Interviewer: A phenylalanine sits in a loop of this target, at a site rich in acidic side chains. The target is a bacterial DUF4911 domain-containing protein: MTQLLPHIKIETHESGRVFLVIDDYELFDFIDDYLAEKFEIFSESRTSKEREGGEVISLYFPIGVTVEQVSGAISSLSAAEVEEIYRLNNG

The starting design is a 90-residue helical minibinder: SLKEKRRKLYDVLYLFIGLVFRVLSDPAKRYEGNRILHRVFKDAVENGDYDLERVAREMFARILPLFTGENLGEAERGFREIMEEVRRLQ

Backbone model:
């Protein structure tokens, strides 16, 4: 699992699907919207897990979406921008 | 709260995305369905429309042309199941 930005990791599932692990629901909301609107990259499913510190969202992309596509899109965001979203919702 | 309403609307969006990927096998149709659903979600948020049943019905109506006679029955069964979940979210 590779850290792309604070609170955002990327990995490839055994199925071959790329997925993001996002440590905050509001950050997921922002990222999902950002990818859809700016890059037309659409996830096919998500899972949610409750843990100490809040909800963790795993966001799965269809076969054919590559690590390079997703990581390239995410790298257009700054760490400061991501931290601000996280801090506003986590105190 | 607005955050809670937005989250429930997102839950509805992903129920329909799940339907698209479960029922449609053609990648081009899956992509188009996903794009349409995100558009309906975005428009609802921009208009301040968080009525889950109204948005869910619009989502299904907008993706309906993607289903054929062979998978329409499955799509309609999935829609009914989604509407039950939508009512529980309200």
């Amino acid at each position: 699992m590779t850290q792309l930005l604070p609170h955002i990791k990327i990995e490839t599932h055994e199925s071959g699907r790329v997925f993001l692990v996002i440590d905050d629901y509001e950050l997921f909301d922002f990222i999902d919207d950002y990818l859809a609107e700016k890059f037309e990259i659409f996830s096919e499913s998500r899972t949610s897990k409750e843990r100490e510190g809040g909800e963790v969202i795993s966001l799965y992309f269809p076969i054919g979406v590559t690590v390079e596509q997703v990581s390239g899109a995410i790298s257009s965001l700054s760490a400061a921008e991501v931290e601000e979203i996280y801090r506003l919702n986590n105190g | 709260s607005l955050k809670e309403k937005r989250r429930k609307l997102y839950d509805v969006l992903y129920l329909f995305i799940g339907l698209v990927f479960r029922v449609l096998s053609d990648p081009a149709k899956r992509y188009e369905g996903n794009r349409i659903l995100h558009r309906v979600f975005k428009d609802a948020v921009e208009n301040g429309d968080y009525d889950l049943e109204r948005v869910a019905r619009e989502m299904f109506a907008r993706i309906l042309p993607l289903f054929t006679g062979e998978n329409l029955g499955e799509a309609e069964r999935g829609f009914r199941e989604i509407m039950e979940e939508v009512r529980r979210l309200q």

Designer: That residue is the target's Phe42, met by the binder's second helix. Every structure and binding outcome here is computed, not measured.

Interviewer: Does the binder swap Tyr14Gln improve predicted binding?

Designer: No, predicted binding falls sharply. On the first helix, Tyr14 hydrogen-bonds to the target's Asp32 and Ser43 and rests against Asp32, Ser45 and Arg46. Glutamine gives no reliable placement of the binder, perhaps because it lacks the ring's packing surface.

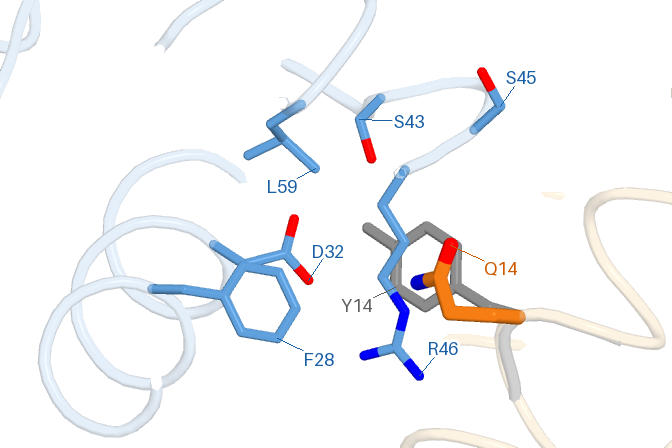
Tyr14Gln is overlaid on the parent pose, with the old side chain gray, the new one orange, and target residues including Asp32 and Ser43 blue. Each close-up shows one of several predicted models, with close polar atoms joined by dashes; a bond that most other predictions lack is treated as absent in the text.

Interviewer: Briefly, Arg35Trp and binding?

Designer: It greatly impairs modelled binding. Arg35, on the second helix, lies against the target's Phe42, and with tryptophan the docking becomes uncertain. Losing a flexible, positive side chain near an acidic surface may be responsible.

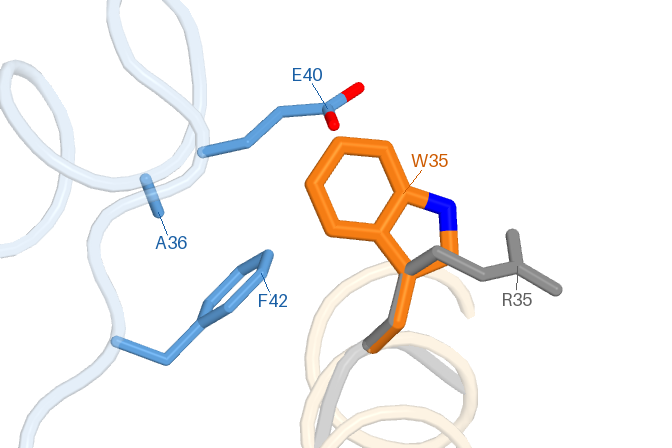
Arg35Trp is overlaid on the parent pose beside target Ala36, Glu40 and Phe42.

Interviewer: Is Tyr14Lys affinity-enhancing, affinity-reducing or neutral?

Designer: Strongly affinity-reducing in the prediction, with no dependable pose. Lysine could in principle pair with the target's Asp32, but charge apparently cannot replace tyrosine's packing and hydrogen bonds.

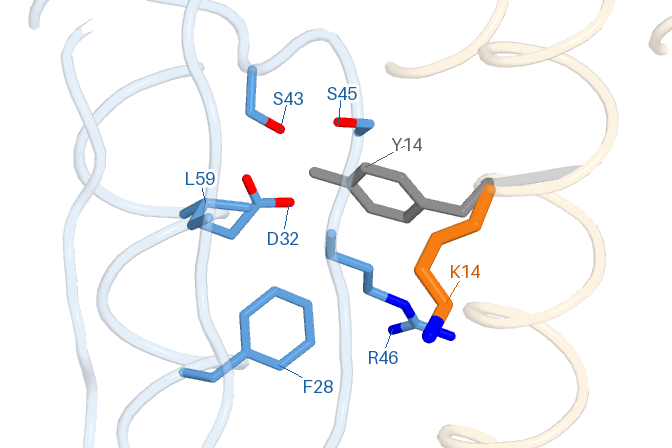
Tyr14Lys is overlaid on the parent pose beside target Asp32, Ser43 and Arg46.

Interviewer: Does Lys3Asp leave affinity intact?

Designer: No, predicted affinity drops. Early in the first helix, Lys3 touches the target's Glu26 and hydrogen-bonds to Asn89. Aspartate loses both contacts and puts a negative charge near Glu26, which probably repels it.

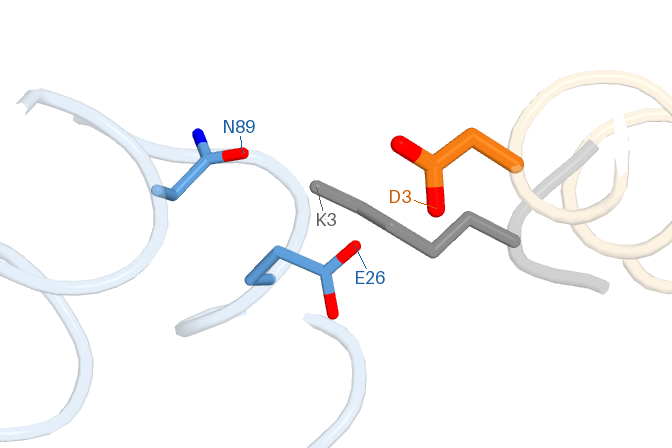
Lys3Asp is shown with target Glu26 and Asn89.

Interviewer: I only have budget for improvements. Does Asn34Ile qualify?

Designer: It doesn't; computed binding goes far down. Isoleucine keeps this second-helix position against the target's Phe42, but cannot make asparagine's hydrogen bond to the Ser43 backbone. That bond may help hold the helix against the loop.

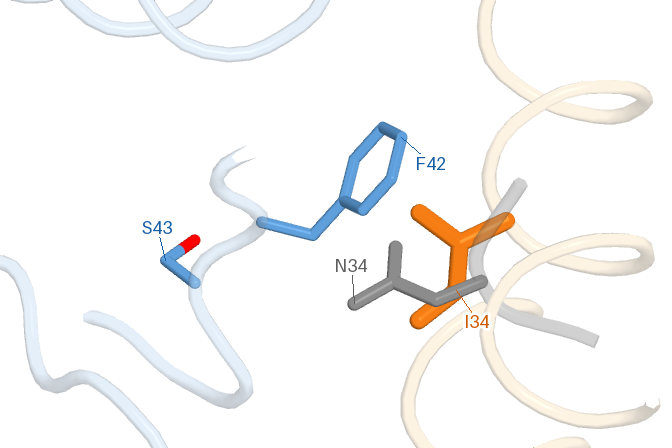
Asn34Ile is shown with target Phe42 and Ser43.

Interviewer: Is Arg35Met a poorer binder than the parent sequence?

Designer: Yes, it is predicted to be much poorer, with no settled pose. Methionine is flexible and could plausibly cover the target's Phe42, so arginine's charge may matter even without a salt bridge.

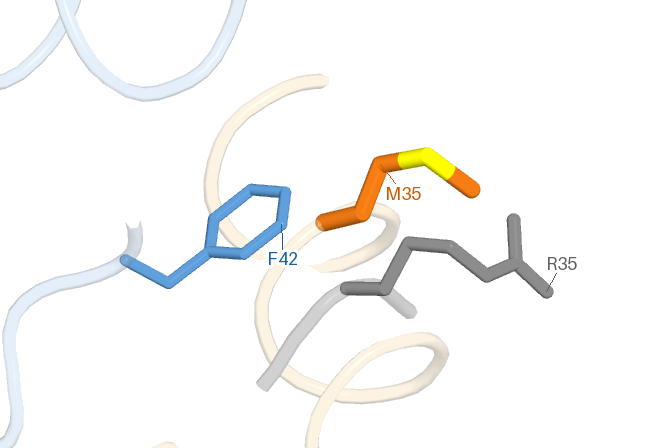
Arg35Met is shown with target Phe42.

Interviewer: Does Tyr14Arg make it bind better?

Designer: No, it is expected to bind far worse. No trustworthy pose replaces tyrosine's fit against the target's Asp32, Ser45 and Arg46. Arginine's flat, charged tip seems a poor substitute for the ring.

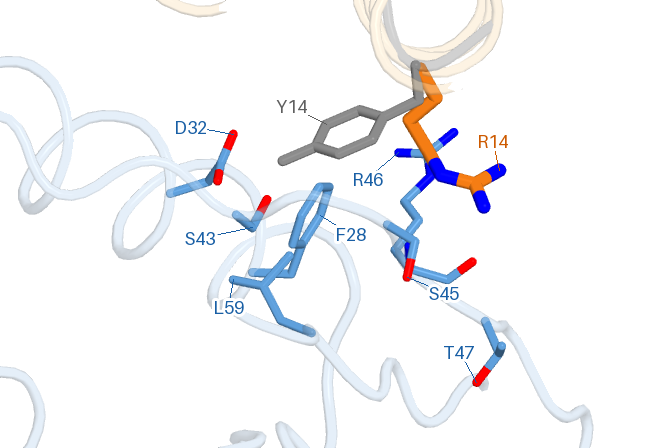
Tyr14Arg is overlaid on the parent pose beside target Asp32, Ser45 and Arg46.

Interviewer: In brief, what does Tyr14Thr do?

Designer: It severely impairs predicted binding and leaves the placement unresolved. Threonine keeps a hydroxyl, but is probably too short to reach the target's Asp32 and Ser43 as tyrosine does.

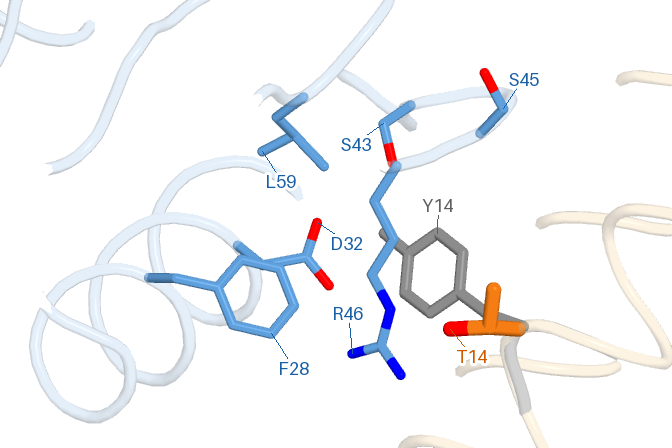
Tyr14Thr is overlaid on the parent pose beside target Asp32 and Ser43.

Interviewer: How would you classify Lys42Tyr?

Designer: Affinity-reducing, as modelled. The binder's Lys42, on the second helix, touches the target's Glu37. Tyrosine instead packs against Asp32 and Asp33, hydrogen-bonding to the former and the latter's backbone, while the first helix loses some contacts and gains others. The new contacts may not repay the lost positive charge.

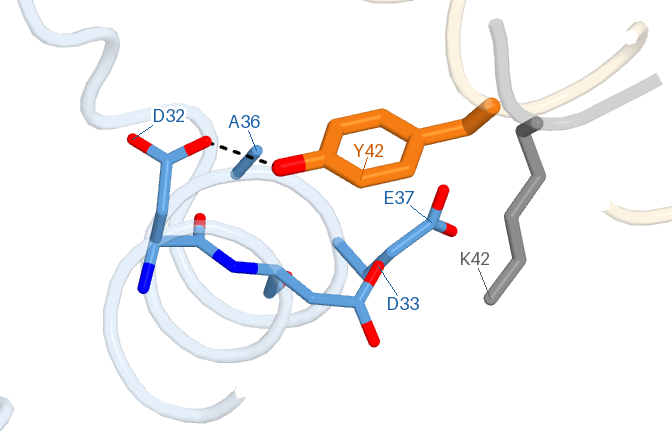
Lys42Tyr is shown with target Asp32, Asp33 and Glu37.

Interviewer: Does Arg7Ile leave affinity unchanged?

Designer: No, predicted affinity actually increases, and this becomes the parent sequence. On the first helix, isoleucine keeps arginine's contact with the target's Tyr25 but gives up its salt bridge to Glu55. A hydrophobic side chain may suit that ring, though neighbouring contacts also shift, leaving the cause unclear.

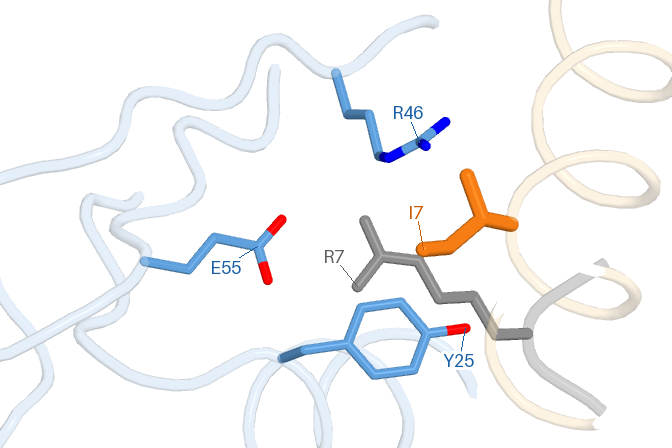
Arg7Ile is shown with target Tyr25, Arg46 and Glu55.

Interviewer: Does Ile7Val earn a place in my budget?

Designer: It doesn't; modelled binding drops steeply, and the pose becomes unreliable. Valine is one carbon smaller and may cover the target's Tyr25 less well, but that contact hardly explains so large a loss.

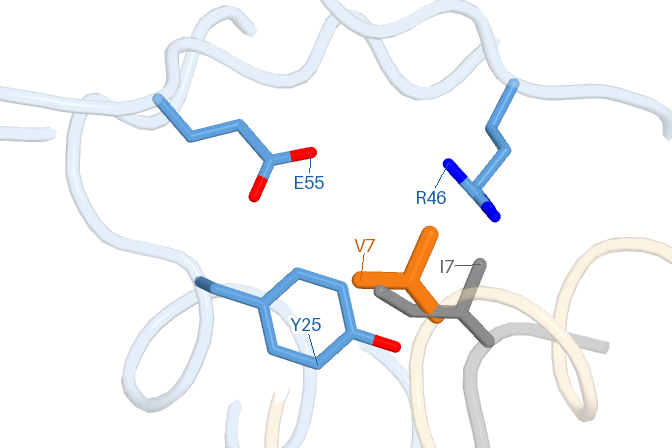
Ile7Val is shown with target Tyr25, Arg46 and Glu55.

Interviewer: Is Tyr14Trp poorer than the parent sequence?

Designer: Yes, far poorer by prediction, without a convincing pose. In this parent, Tyr14 lies along the target's Ser43 through Arg46 and hydrogen-bonds to Ser43. Tryptophan is bulkier and lacks the hydroxyl, suggesting that aromatic character alone is insufficient.

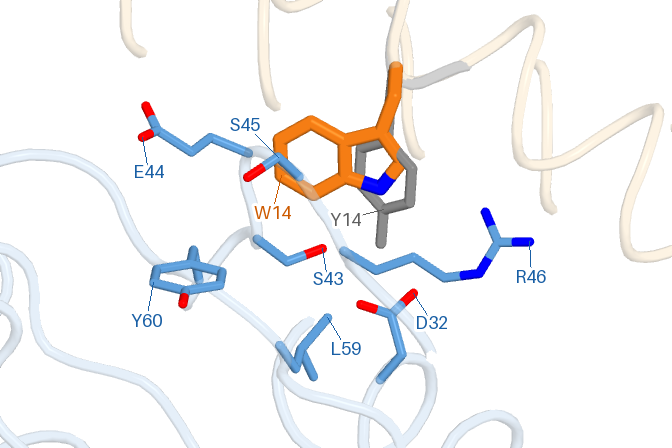
Tyr14Trp is overlaid on the parent pose beside target Ser43, Glu44, Ser45 and Arg46.

Interviewer: Does Tyr10Lys make it bind better?

Designer: Yes, predicted binding rises greatly, and the swap joins Ile7 in the parent sequence. On the first helix, Tyr10 touches the target's Phe28 and Asp29 and hydrogen-bonds to Asp29. Lysine keeps that packing and forms salt bridges with Asp29, Asp32 and Asp33, so its charge likely suits this acidic cluster. The binder's Lys3 and Arg6 also gain salt bridges, to target Glu26 and Asp33 respectively.

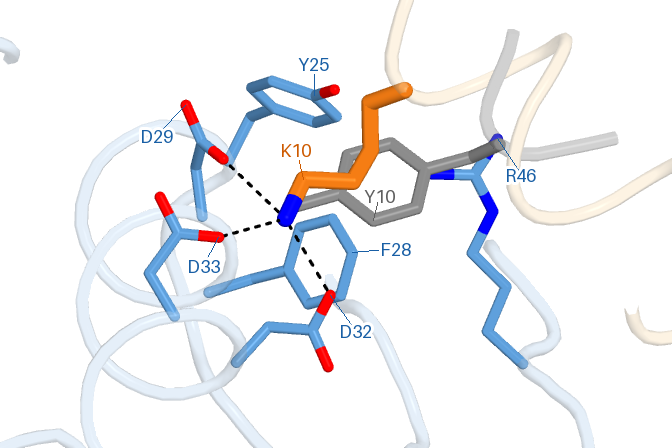
Tyr10Lys is shown with target Phe28, Asp29, Asp32 and Asp33.

Interviewer: Briefly, Ile7Val on this parent?

Designer: Essentially no effect on computed binding, so Ile7 stays. Valine still touches the target's Tyr25, although the binder's Lys3 loses hold of target Glu26. Perhaps Lys10 now anchors the helix well enough to tolerate a previously costly swap.

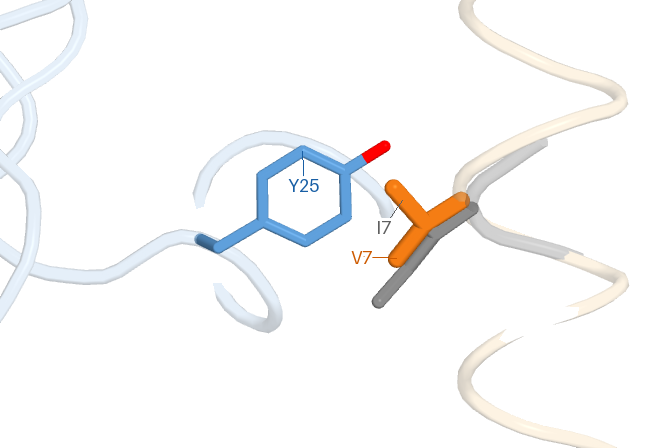
Ile7Val is shown with target Tyr25.

Interviewer: Classify a round combining Ile7Arg, Phe21Leu, His38Arg and Ile82Val.

Designer: Affinity-enhancing in the prediction, and all four enter the parent sequence. Arg7 regains its salt bridge to the target's Glu55 while still touching Tyr25. Leu21, on the first helix, keeps contact with target Glu44 but loses Pro62. On the second helix, Arg38 retains histidine's packing against target Ala36 and Phe42, adding a salt bridge to Asp32 and hydrogen bonds to Ser43's side chain and backbone. Position 82, on the fourth helix, has no persistent target contact before or after. Arg38 looks well matched, but no swap can take individual credit.

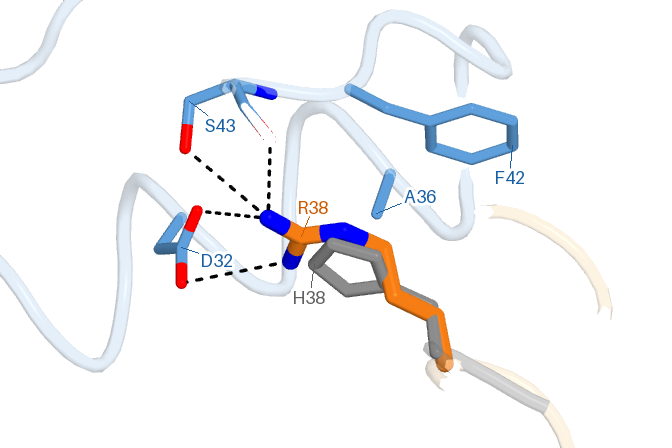
His38Arg is shown with target Asp32, Ala36, Phe42 and Ser43.

Interviewer: Does Ile17Lys leave affinity intact?

Designer: Yes, predicted affinity is about the same, and the parent sequence stays. This first-helix position trades packing against the target's Glu44 for a hydrogen bond to the Ser43 backbone. The binder's Asn34 and Arg38 lose their hydrogen bonds to that serine, while Tyr14 and Arg38 gain other contacts, so the changes may cancel.

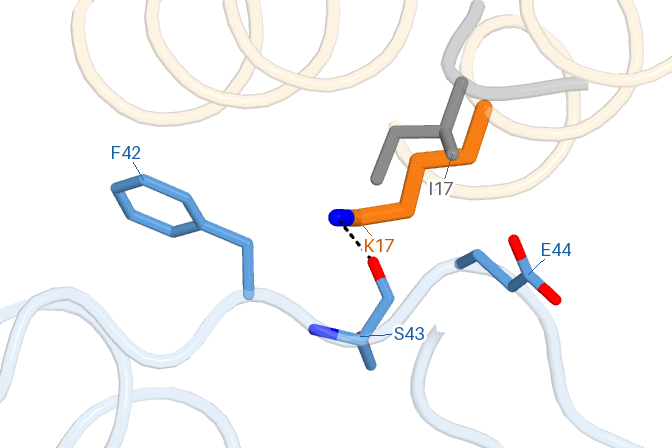
Ile17Lys is shown with target Phe42, Ser43 and Glu44.

Interviewer: Which design is best overall?

Designer: The one from the four-swap round, predicted to bind far better than the start, with a confidently modelled interface. Position 7 is arginine again, leaving Tyr10Lys, Phe21Leu, His38Arg and Ile82Val as the net changes: SLKEKRRKLKDVLYLFIGLVLRVLSDPAKRYEGNRILRRVFKDAVENGDYDLERVAREMFARILPLFTGENLGEAERGFREVMEEVRRLQ

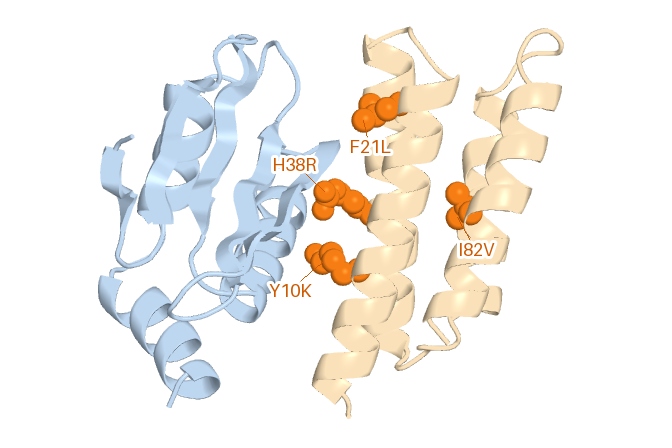
The final complex shows the target in pale blue and the binder in pale orange, with side chains that differ from the start as orange spheres.

Interviewer: What does this target want from a binder?

Designer: The predictions favor positive side chains facing its acidic helix, most clearly Lys10 against the target's Asp29, Asp32 and Asp33, accompanied by the binder's Lys3, Arg6, Arg38 and Lys42. They favor tyrosine at binder position 14, apparently for both ring and hydroxyl. At the target's Phe42 loop, they favor the binder's Asn34, with its hydrogen bond to the backbone, and Arg35. Binder position 7 can meet target Tyr25 with isoleucine or arginine, while tolerance of valine depends on the surrounding sequence.

They disfavor an acid at binder position 3, trading Arg35 or Lys42 for the uncharged residues tried, and isoleucine at position 34. They also disfavor every replacement tried for Tyr14, including the positive ones: even on this acidic target, added charge is predicted to help only where the side chain fits.